The starting design was a nanobody set against ribosomal RNA large subunit methyltransferase E, with all three of its CDR loops and part of its framework on the enzyme's surface. Every structure and binding effect described here was predicted by computation, and none was measured in a laboratory.

Target sequence: MKRSKSSRRWLDEHVNDPFVKRAQKDGLRSRSSYKLIELNEKDKLIRPGMLVMDLGSAPGGWSQVAGGIVGEKGRVLATDILPMGGLDNVDFVQGDFTEDAVFQQILDMLDGRQPDLIVSDIAPNISGVAAADQAASMYLVELTLDMVRQVLKPGGNYVVKVFQGEGSDEFLKDVRSSFEKVVIRKPEASRPRSREVYLVAKGFKG

Starting nanobody: QVQLQESGGGLVQAGGSLRLSCAASGSNFRYLMVGWYRQAPGKQREFVAISYLGRIVYAGSVKGRFTISRDNAKNTVYLQMNSLEPEDTAVYYCNVQPGTLEYWGQGTQVTVSA

Residues are numbered sequentially along each chain, without an antibody numbering scheme. The binder lay mainly along a helical stretch of the target, from Ala131 to Leu143. Its framework Phe47 and CDR2 Ile50 covered the alanine-rich end, while its Met33, Tyr52 and Leu53 gathered around target Tyr139. Binder Tyr31, Gln97 and Gly99 made hydrogen bonds involving backbone atoms with that same tyrosine. In CDR2, Arg55 formed salt bridges with target Glu142 and Asp174, and in CDR3, Thr100 and Leu101 reached target Leu140 and Ile81, respectively.

The first candidate carried G99A, in CDR3, and its predicted binding was stronger than that of the starting design. Glycine had offered only a backbone hydrogen bond to target Tyr139. Alanine kept that bond and brought a methyl group against Ile81, in a target loop. The gain probably came from filling a little nonpolar space, perhaps helped by a less flexible backbone. This candidate became the running best.

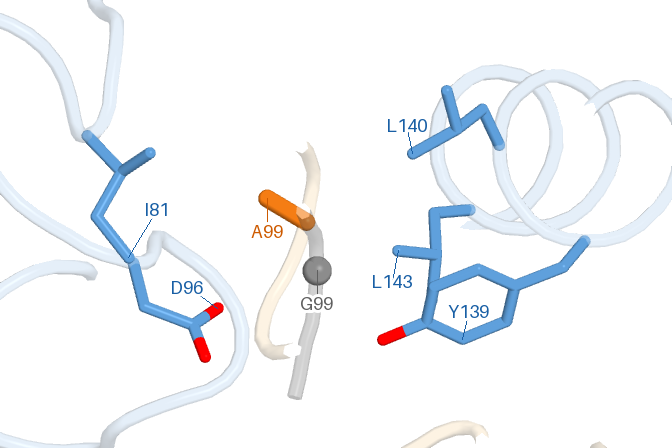
G99A near target Ile81, Tyr139 and Leu140, with the old side chain in gray, the new one in orange and target residues in blue. Each close-up shows one of several predicted models, with close polar atoms joined by dashes; the text counts only contacts that most of the models share.

The replacement L101W, farther along CDR3, ranked worse than the running best. Tryptophan rested against target Ile81 just as leucine had, but its neighbors shifted. Binder Ala99 lost its hydrogen bond to target Tyr139, and binder Thr100 moved from target Leu140 to Ile81. A new hydrogen bond from binder Asn28 to target Asp100 did not make up the difference. The large indole may have pushed the loop out of position, and leucine was retained.

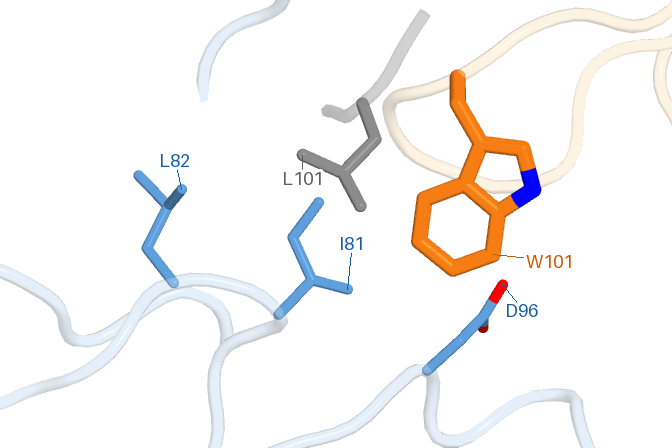
L101W beside target Ile81, Leu82 and Asp96.

With Y31V, in CDR1, predicted binding was far weaker. Valine preserved both the contact with target Thr98 and the backbone hydrogen bond to Tyr139. Elsewhere the binder gained contacts, including a salt bridge from its Arg30 to target Asp146, but CDR3 again lost the Ala99 hydrogen bond and the Thr100 contact with target Leu140. A short, branched side chain plausibly supported the interface less well than the broad ring, so tyrosine stayed.

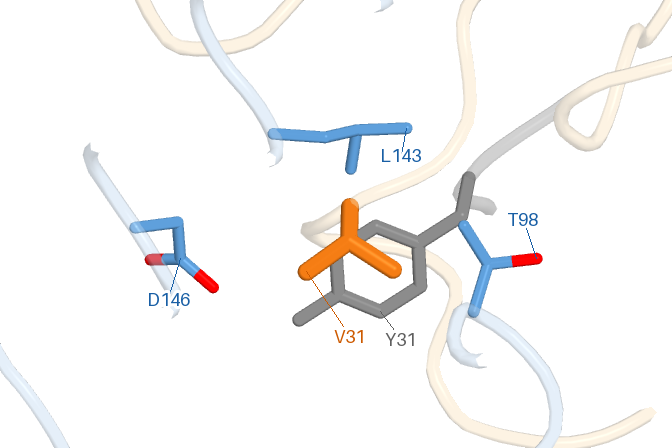
Y31V with target Thr98, Leu143 and Asp146.

Y52R, in CDR2, gave a far poorer predicted binder and was discarded. The tyrosine had lain across Ala135, Met138 and Tyr139 on the target helix, a largely nonpolar surface well suited to an aromatic ring. With arginine, the complex could not be modelled reliably, so no new contacts could be assigned. Exchanging the ring for a flexible, charged chain likely removed an important support.

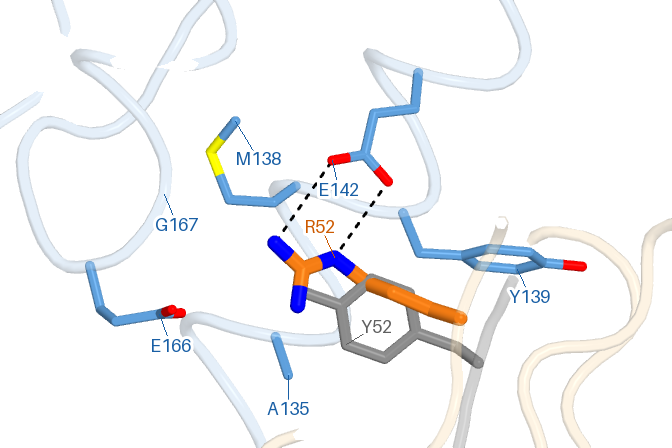
Y52R near target Ala135, Met138, Tyr139 and Glu142.

Back in CDR1, the N28R candidate ranked worse. In the running best, binder Asn28 made a hydrogen bond to the backbone of target Thr98. Arginine kept it, lay along target Thr98, Glu99 and Asp100, and formed a salt bridge with Asp100. These contacts did not explain the decline. In general, though, an exposed salt bridge can return less than it costs to strip away water and immobilize a long side chain. Asparagine remained.

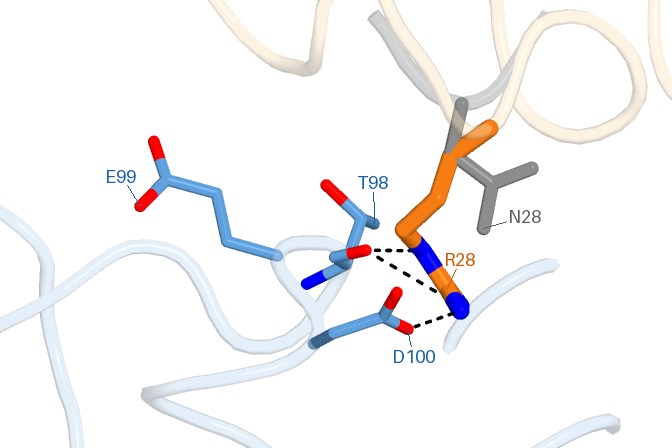
N28R beside target Thr98, Glu99 and Asp100, with the old binder laid onto the new pose.

M33L, also in CDR1, made predicted binding far stronger. Leucine touched the same helical residues as methionine, target Ala136 and Tyr139. The visible change was at binder Asn28, which traded its bond to the backbone of target Thr98 for new hydrogen bonds to Asp96 and Thr98. Leucine is more compact and less flexible than methionine, and it may have seated CDR1 more snugly. The candidate took over as the running best, now carrying Leu33 and Ala99.

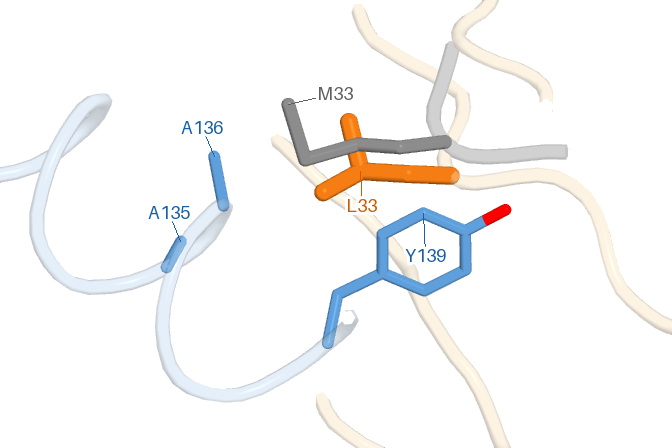
M33L against target Ala135, Ala136 and Tyr139.

The candidate with P98S, in CDR3, was a far poorer predicted binder. Proline had only grazed target Ile81, Asp96 and Tyr139, and serine brushed just the latter two. Yet binder Asn28 lost its hydrogen bonds to target Asp96 and Thr98, along with its contact with Glu99, and fell back on the Thr98 backbone. Binder Tyr31 and Arg55 picked up contacts without rescuing the result. Proline, which was kept, probably mattered because its ring restrains the loop's shape.

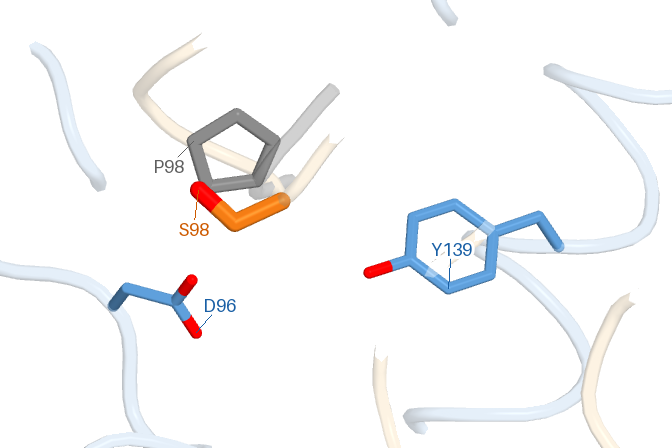
P98S near target Asp96 and Tyr139.

Predicted binding was weaker with L33F. Phenylalanine retained leucine's contacts with target Ala136 and Tyr139 and added Ala135, while binder Ala99 lost its backbone hydrogen bond to Tyr139. The ring thus touched more of the helix but may have crowded the site that CDR1 and CDR3 shared. Leucine stayed.

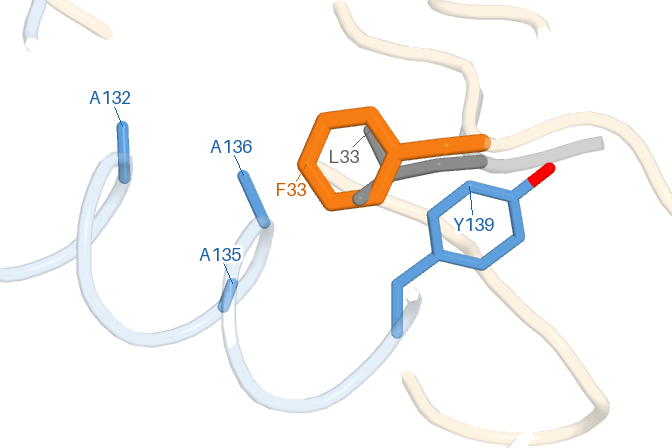
L33F with target Ala132, Ala135, Ala136 and Tyr139.

N28Y ranked far worse and was dropped. Tyrosine still lay against target Glu99, but it made neither of asparagine's hydrogen bonds to Asp96 and Thr98, and binder Thr100 lost contact with target Ile122. Taken with the arginine result, this suggested that the polar target loop suited a short amide, which could place its donor and acceptor close to the binder's backbone.

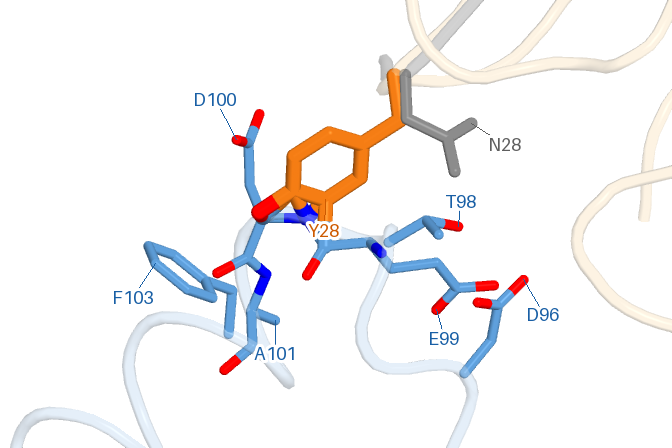
N28Y beside target Asp96, Thr98, Glu99 and Asp100.

The L101I candidate was a poorer predicted binder than the running best. Isoleucine kept the contact with target Ile81 and also reached Leu82, so the contacts gave no clear reason for the loss. Its branch next to the backbone may have suited CDR3 less well. As with tryptophan, another nonpolar side chain did not match leucine, which was retained.

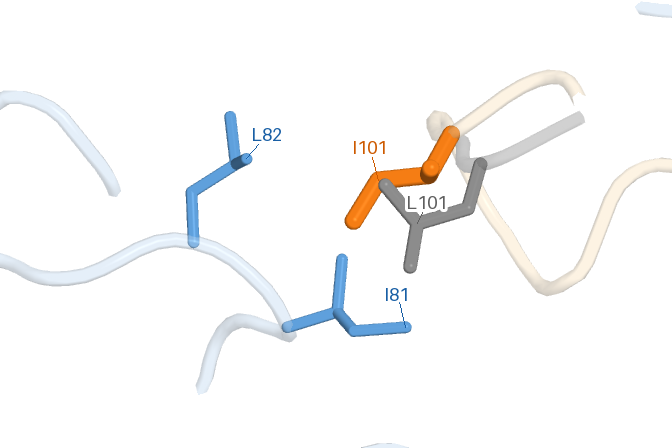
L101I against target Ile81 and Leu82.

Under Q97L, in CDR3, predicted binding became far weaker. Glutamine had made a hydrogen bond involving backbone with target Tyr139, whereas leucine merely skimmed Ala136 and Tyr139. Binder Ala99 also lost its bond to that tyrosine, Asn28 its bond to target Asp96, and Thr100 its contact with target Ile122. The polar glutamine seemed to help organize a network spanning two binder loops, and it was left in place.

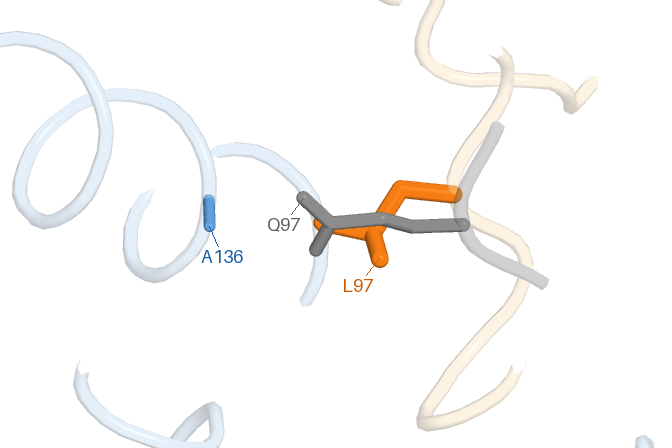
Q97L near target Ala136.

P98T ranked far worse and was set aside. Of proline's light contacts, threonine retained only the one with target Tyr139. Binder Asn28 again lost its hydrogen bonds to target Asp96 and Thr98 and its contact with Glu99, although binder Tyr52 and Val57 gained contacts with target Glu142 and Glu166, respectively. Serine and threonine thus caused the same distant losses, supporting a structural role for proline.

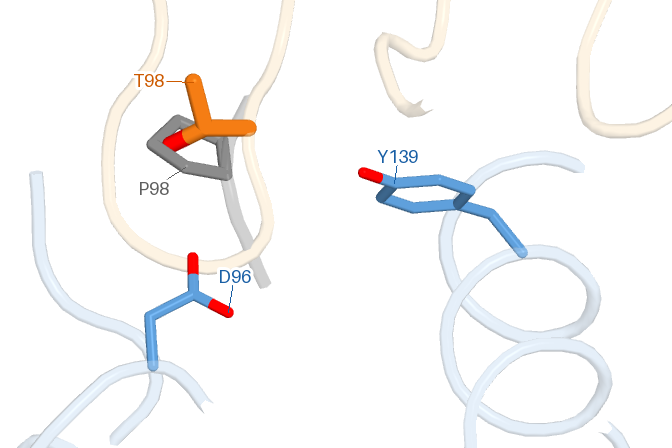
P98T with target Asp96 and Tyr139.

L33Y produced a far poorer predicted binder. Like phenylalanine, tyrosine added target Ala135 to the Ala136 and Tyr139 that leucine covered. Binder Tyr31 gained a hydrogen bond to target Asp146, but binder Asn28 gave up its contacts with target Asp96, Thr98 and Glu99 for a bond to the Thr98 backbone. Both rings were probably too bulky here, and a hydroxyl on a nonpolar surface may have added to the cost. Leu33 was kept.

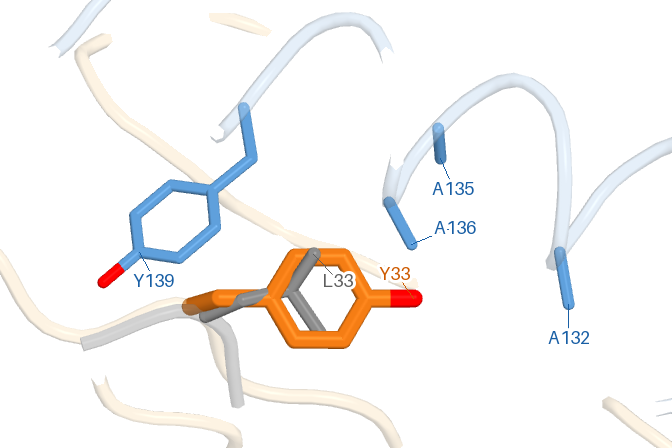
L33Y against target Ala132, Ala135, Ala136 and Tyr139.

With A99L, in CDR3, predicted binding was stronger. Leucine preserved alanine's backbone hydrogen bond to target Tyr139 and its contact with Ile81, and extended to Asp96, Phe97 and Leu140. Binder Pro98 also settled against target Ile81. The longer side chain appeared to fill a mostly hydrophobic recess between the target's loops and helix, which alanine had only begun to occupy. This candidate, with Leu33 and Leu99, became the running best.

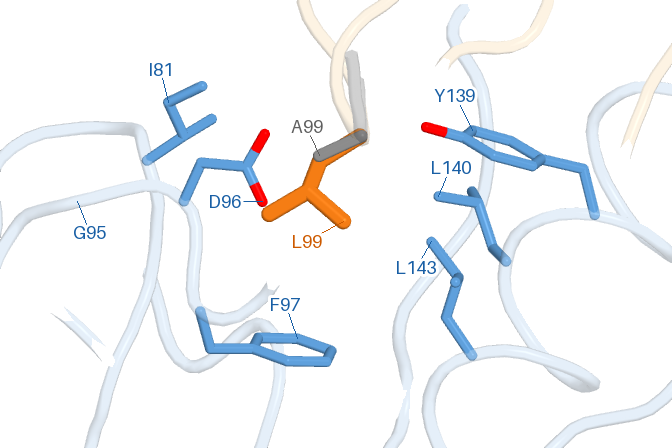
A99L among target Ile81, Asp96, Phe97, Tyr139 and Leu140.

The CDR1 replacement Y31L ranked worse. Leucine maintained tyrosine's contact with target Thr98 and the backbone bond to Tyr139, but binder Arg55 no longer packed against target Glu142, and binder Pro98 drew away from target Ile81. With both valine and leucine, the local contacts survived while more distant ones changed. The ring may therefore have helped set how the whole binder sat, and it stayed.

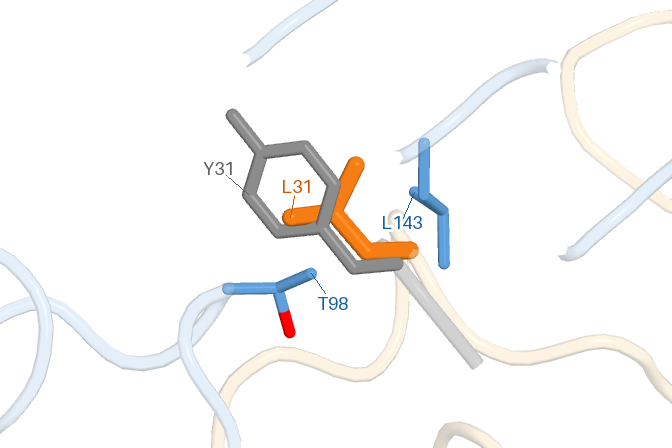
Y31L beside target Thr98 and Leu143.

R55K, in CDR2, left predicted binding about the same. Arginine had rested against target Glu142 and formed salt bridges with Glu142 and Glu170. Lysine kept only the Glu142 bridge, and binder Pro98 lost its contact with target Ile81. Either positive side chain apparently suited this acidic patch, with the Glu170 bridge adding little. The running best kept its arginine.

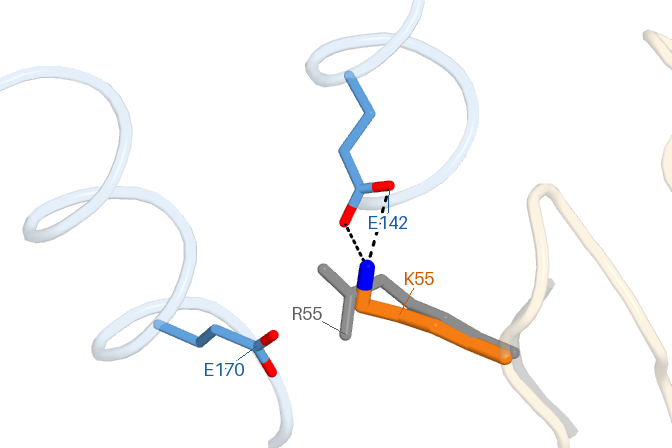
R55K with target Glu142 and Glu170.

L99G, which restored the original CDR3 glycine, made predicted binding far weaker. The backbone hydrogen bond to target Tyr139 survived, but the packing against Ile81, Asp96, Phe97 and Leu140 vanished. Binder Asn28 lost its hold on target Thr98 and Glu99, and binder Phe47 left target Ala132, while binder Arg55 regained a salt bridge to target Asp174. The order of glycine, alanine and leucine was consistent with a recess that rewarded nonpolar filling. Leu99 was retained.

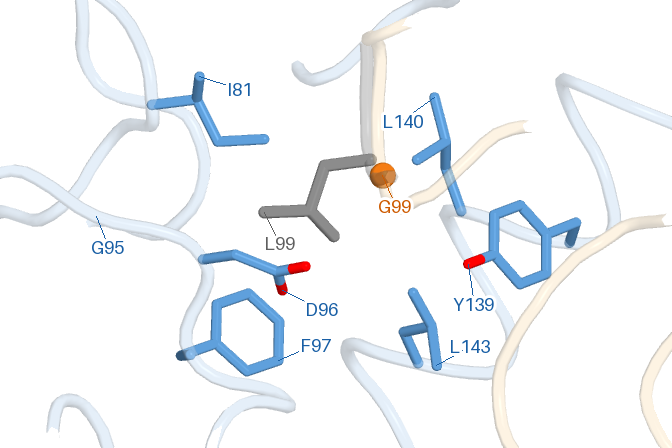
L99G among target Ile81, Asp96, Phe97, Tyr139 and Leu140.

The best design overall was the A99L candidate, which differed from the start by M33L and G99L. It ranked far better than the starting design, and its interface was predicted with confidence.

Final nanobody: QVQLQESGGGLVQAGGSLRLSCAASGSNFRYLLVGWYRQAPGKQREFVAISYLGRIVYAGSVKGRFTISRDNAKNTVYLQMNSLEPEDTAVYYCNVQPLTLEYWGQGTQVTVSA

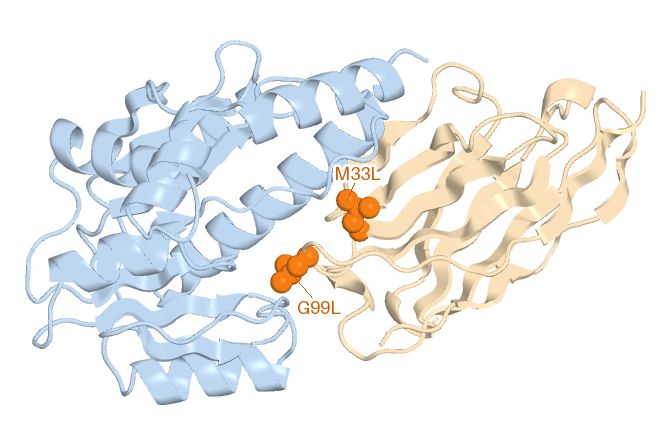
The whole final complex, with the target in pale blue, the binder in pale orange and the side chains that differ from the start as orange spheres.

The predictions favored a binder that surrounded target Tyr139 with well-fitted nonpolar side chains and hydrogen bonds. On the binder, that meant leucine at position 33 against the helix, leucine at 99 in the recess lined by target Ile81, Phe97 and Leu140, and leucine at 101 beside target Ile81. They also favored tyrosines at binder positions 31 and 52, the short amide of Asn28 toward target Asp96 and Thr98, and Gln97 and Pro98, apparently to organize CDR3. At position 55, arginine and lysine served about equally opposite target Glu142. Binder Phe47, Ile50, Leu53 and Thr100 also carried the interface, but were never varied.

The predictions disfavored rings at binder position 33, arginine or tyrosine at 28, valine or leucine at 31, arginine at 52, leucine at 97, serine or threonine at 98, glycine at 99, and tryptophan or isoleucine at 101. Extra contacts alone were a poor guide: the favored side chains fitted their own sites while preserving the hydrogen bonds of CDR1 and CDR3.